The starting design is a 115-residue nanobody that has no reliable placement on its target, an HPt domain-containing protein from Sphingobacterium.

Target: MSKFKIINPEVLKSSMMNNMEMVKQLINLYLTQGKVDFETLQSAVEARDLQEVASKSHHIKPTMEYIGATDLRILFQELEQKAKKNEPSDVIEETFSRLKKDFDTAMIELEAYSTSLVDA

Starting nanobody: QVQLQESGGGLVQAGGSLRLSCAVSGIDFDDWWYYWYRQAPGKQRELVAIIAFYGNTFYADSAKGRFTISRDNTKNTVYLQMDNLKPEDTAVYYCNAKLPKEEYWGQGTQVTVSS

Every structure and outcome here is computed, with binding effects estimated from modelled interfaces and never measured. Numbering runs sequentially along each chain, not by an antibody scheme. All swaps are in the binder, and each mutant is compared with the parent, the best design so far.

How does Y54N change binding? This CDR2 tyrosine has no dependable contacts yet.

Prediction: It erodes binding. The mutant also lacks a settled pose, so contacts cannot explain the drop.

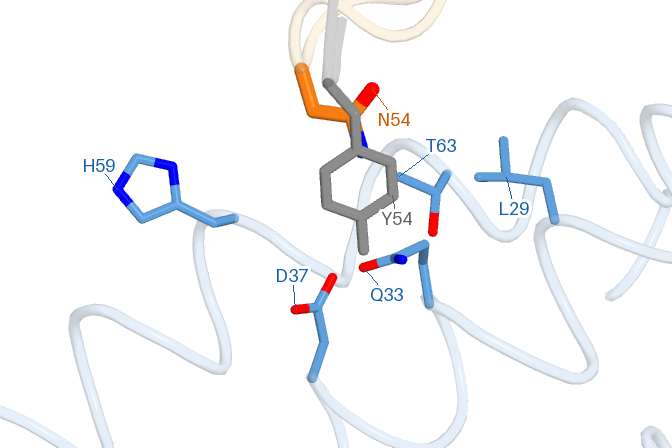
Y54N near target L29, Q33 and D37, with the old side chain gray, the new one orange and target residues blue. In every panel, a dashed line is a polar contact in that particular model; a bond that most other predictions lack is treated as absent in the text.

What does L99V do to affinity? The leucine lies in CDR3, its partners unknown.

Prediction: It leaves affinity about the same. Valine is shorter but still hydrophobic, and the placement remains uncertain.

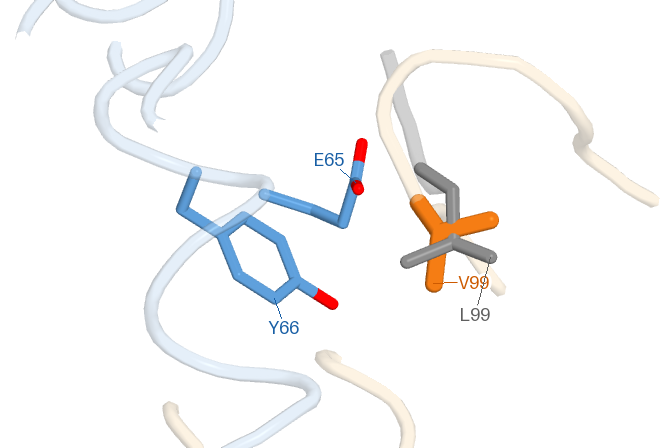
L99V with target E65 and Y66.

Is there any binding penalty from N56I with Y59R? Neither CDR2 residue has an established contact.

Prediction: None, and no real bonus either. No convincing pose emerges, and one swap could be masking the other.

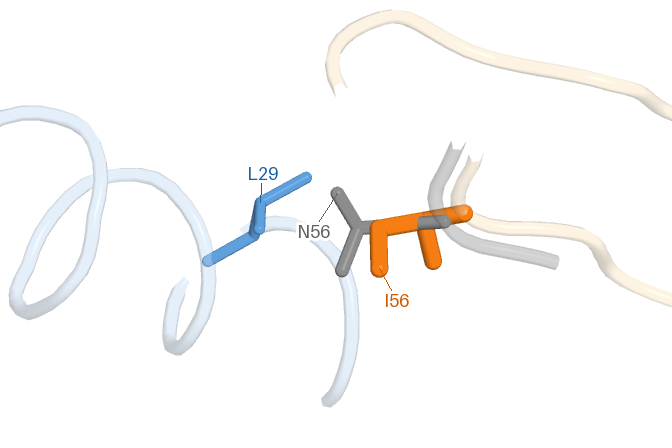
N56I with target L29.

Is Y35M with Y54R worth making? These tyrosines, in CDR1 and CDR2, have no known partners so far.

Prediction: Probably not; binding falls. Two aromatic rings go at once, and with the pose unresolved, neither swap can be singled out.

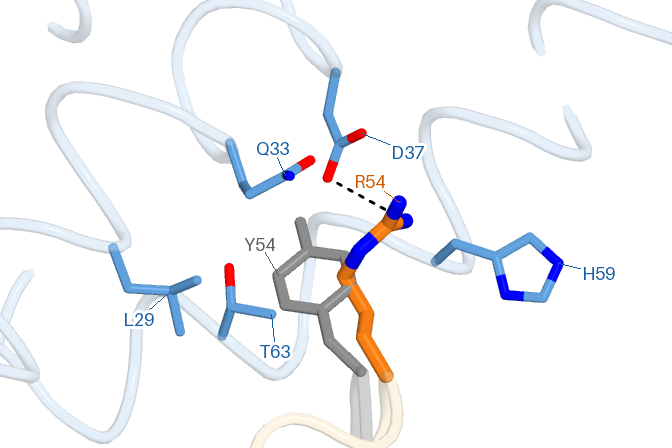
Y54R with target L29, Q33 and D37.

Would P100H be a gain or a loss? What this CDR3 proline touches is unclear.

Prediction: A loss. There is still no trustworthy pose to explain it, though proline's rigidity may help shape the loop.

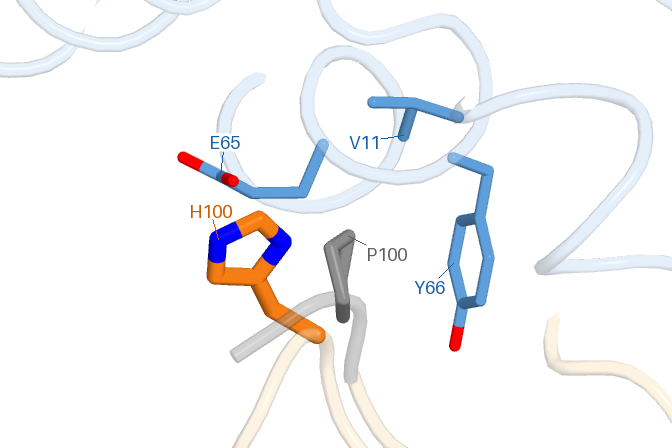
P100H with target V11, E65 and Y66.

How does N56L change binding? The small, polar CDR2 asparagine has no defined partner.

Prediction: It boosts binding. A credible pose appears, with the leucine against target L29, suggesting that this helical surface welcomes a hydrophobic side chain. The earlier isoleucine may have had the wrong shape or been offset by Y59R. This mutant becomes the parent.

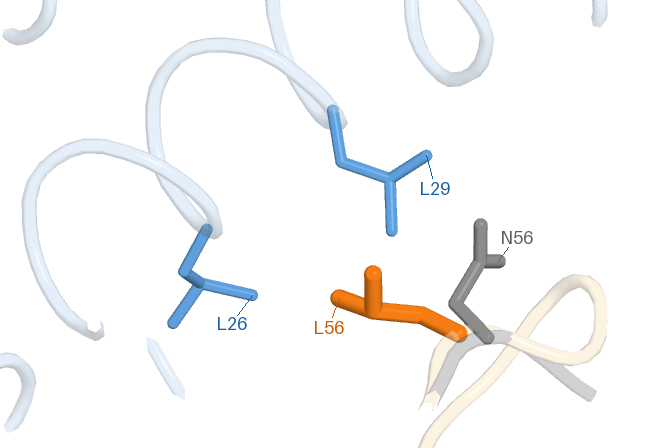
N56L with target L26 and L29.

What do F53Y and Y54W together do to affinity? In CDR2, F53 rests on target T63, while Y54 lies against target L29, Q33, D37 and H59 and hydrogen-bonds to D37.

Prediction: They lower it. The pose becomes uncertain again. Both side chains grow, so crowding is plausible, but either could be responsible.

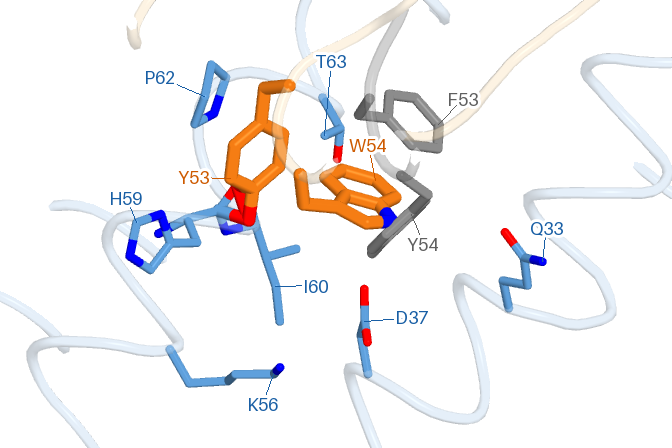
F53Y and Y54W with target Q33, D37, H59 and T63.

Is there any binding penalty from Y35Q with Y54P? Y35 hydrogen-bonds to the backbone of target S15, and Y54 has the contacts just described.

Prediction: Yes, a penalty. Neither replacement keeps a steady contact, and the binder shifts. Its D30 now touches and hydrogen-bonds to target H58, but its D31, F58 and L99 leave target P62, M16 and Y66, respectively. The tyrosines may help anchor the pose, though their shares cannot be separated.

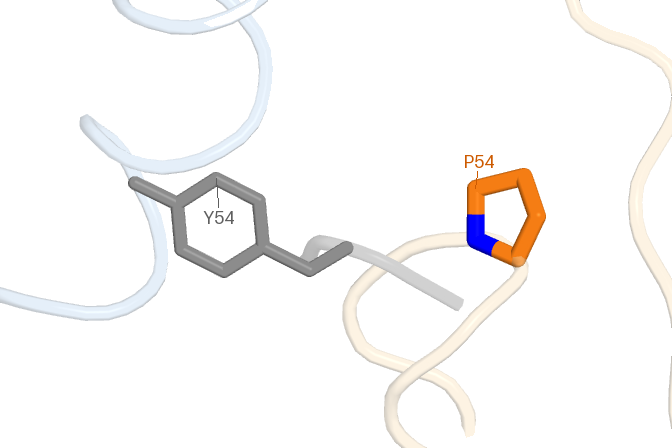
Y54P, with the old binder laid onto the new pose and no target residue close enough to draw.

Is L99V worth making in the current parent? Here the leucine leans on target Y66.

Prediction: Probably not; binding falls. The pose is no longer dependable, perhaps because valine is too short to reach the ring. The same swap was neutral earlier, when there may have been no stable contact to lose.

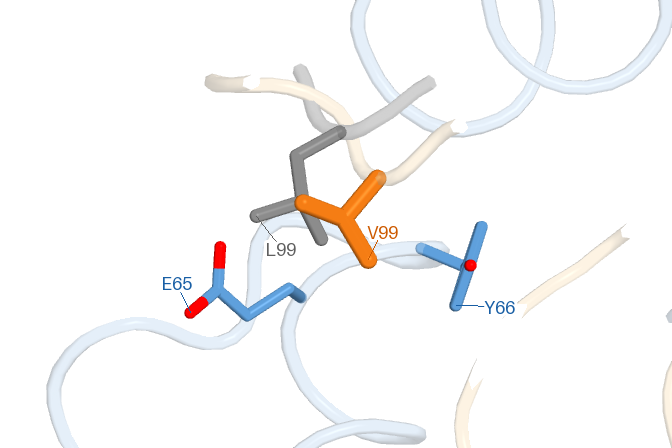
L99V with target E65 and Y66.

Would W33Q be a gain or a loss? This CDR1 tryptophan presses against target M16, L26 and Y66, and its backbone hydrogen-bonds to Y66.

Prediction: A large gain. Glutamine keeps the packing and backbone bond with Y66 but gives up M16 and L26. Binder Y54 loses target D37, hydrogen bond included, and picks up Y30, while binder L56 reaches target Q25. Removing the bulky ring may let CDR2 seat better. This mutant is the new parent.

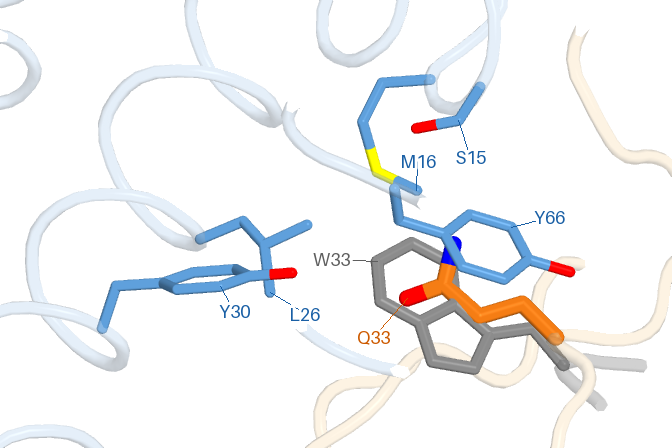
W33Q with target M16, L26 and Y66.

How do D28T and L99K together change binding? D28, in CDR1, only grazes target H58, while L99 now lies against target E65 and Y66.

Prediction: They boost binding. T28 has no lasting contact. K99 keeps both of leucine's partners and adds a salt bridge to E65. Lysine's long hydrocarbon stem and positive tip make it the likelier cause, though it is not tested alone. Both swaps pass into the parent.

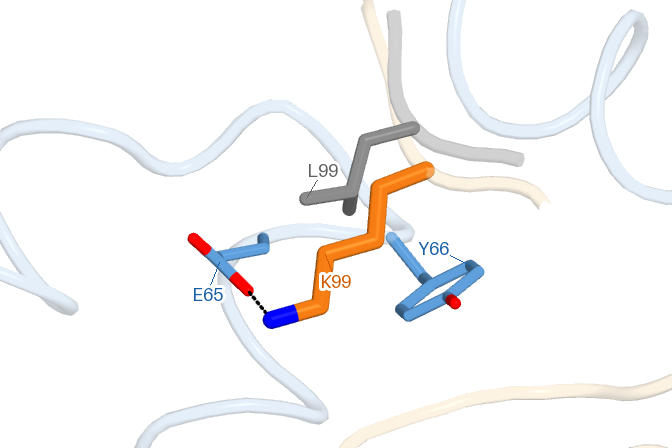
L99K with target E65 and Y66.

What does Y35A do to affinity? The tyrosine still hydrogen-bonds to the backbone of target S15.

Prediction: It lowers affinity sharply. Alanine makes no steady contact, and binder L56 loses target M22. A lone methyl group can neither form the bond nor fill the ring's space, which probably loosens the surrounding fit.

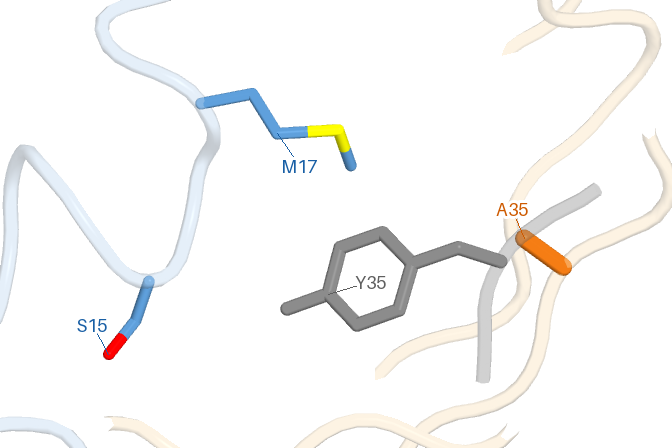
Y35A with target S15 and M17.

Is there any binding penalty from W32Y with Q33I? In CDR1, W32 just brushes target Y66, while Q33 packs against it and bonds to it through the backbone.

Prediction: Yes, a heavy one. Both replacements keep those contacts. Elsewhere, binder D31 gains a backbone hydrogen bond to target Y66 and binder I50 meets target M22, while binder Y54 and K99 lose packing on target G34 and E65, respectively. These changes do not clearly explain so large a drop, and neither swap is isolated.

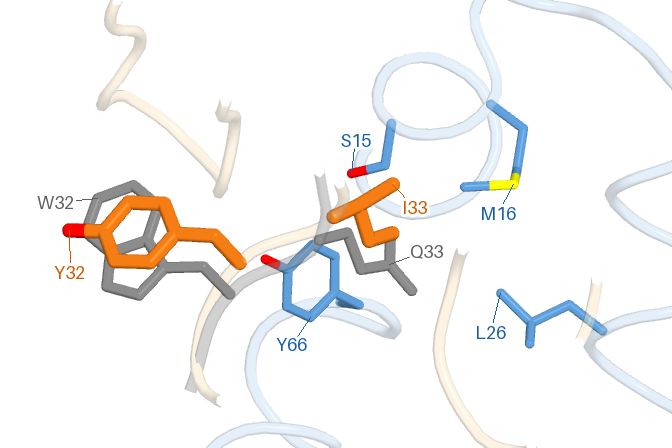
W32Y and Q33I with target M16, L26 and Y66.

Is Y35L worth making? The parent's tyrosine reaches the backbone of target S15.

Prediction: Probably not; binding falls. Leucine cannot make that hydrogen bond and settles against target M17. Binder Q33 bonds to the S15 backbone instead, binder D31's backbone bonds to target Y66, and binder I50 replaces L56 on target M22. The drop is smaller than with alanine, suggesting that bulk makes up for part of tyrosine's role.

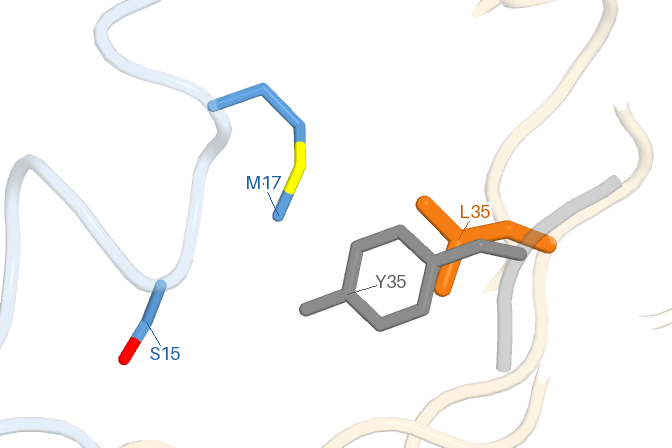
Y35L with target S15 and M17.

Would Q33P be a gain or a loss? Binder Q33 holds target Y66 through packing and a backbone hydrogen bond.

Prediction: A large loss. No reliable pose remains. Proline lacks a backbone NH and restricts the chain, so it may break that bond or distort CDR1.

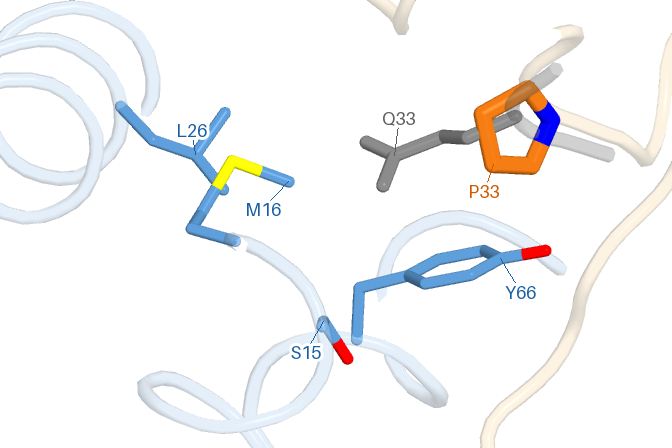
Q33P with target M16, L26 and Y66.

How does F58Y change binding? This CDR2 phenylalanine rests on target M22.

Prediction: It leaves binding essentially as is. Tyrosine keeps the M22 contact, and its hydroxyl appears to add nothing. The parent retains phenylalanine.

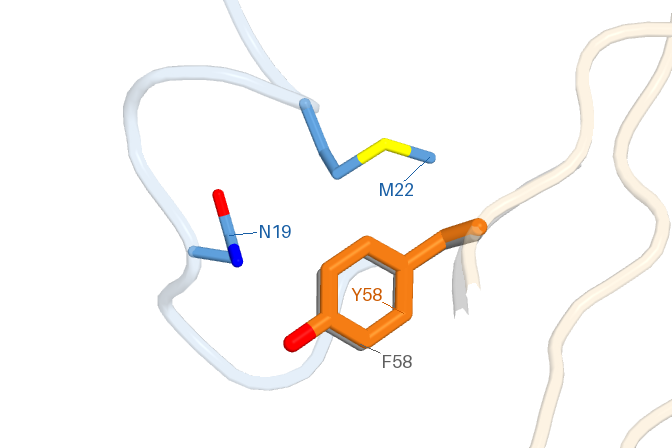
F58Y with target N19 and M22.

The best design overall carries D28T, W33Q, N56L and L99K. It has a confidently modelled interface and is predicted to bind far better than the start.

Final nanobody: QVQLQESGGGLVQAGGSLRLSCAVSGITFDDWQYYWYRQAPGKQRELVAIIAFYGLTFYADSAKGRFTISRDNTKNTVYLQMDNLKPEDTAVYYCNAKKPKEEYWGQGTQVTVSS

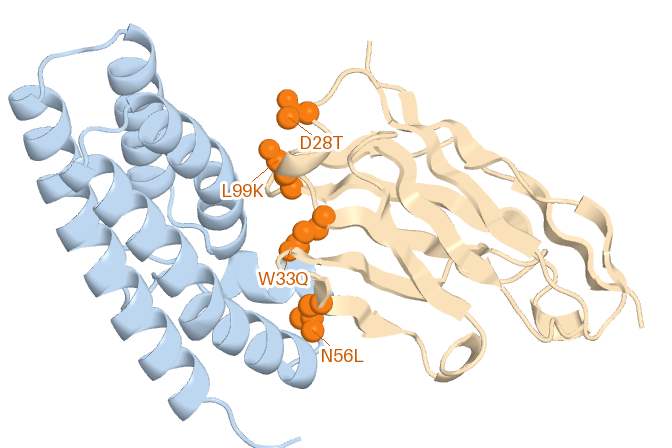
The final complex, with the target pale blue, the binder pale orange and side chains that differ from the start as orange spheres.

On this mostly helical site, the predictions favor hydrophobic and aromatic side chains in CDR2. Binder L56 covers target M22, Q25, L26 and L29, while binder Y54 lies along target L29, Y30, Q33 and G34. Binder F53 meets target P62, T63 and Y66, and either phenylalanine or tyrosine at 58 suits target M22. Binder P100, I50, L47 and D31 complete the surface against target V11, M16, M17 and P62, respectively.

Target Y66 is the hub, hydrogen-bonding to the backbones of binder Q33 and K98. Around it, the predictions favor slim, polar glutamine at binder position 33 and a long, positive side chain at 99 that can also pair with target E65. At binder position 35 they favor tyrosine, which offers both bulk and a bond to the target S15 backbone. They argue against tryptophan or proline at 33, alanine or leucine at 35, valine at 99, and replacing binder Y54 or P100 in the ways tried.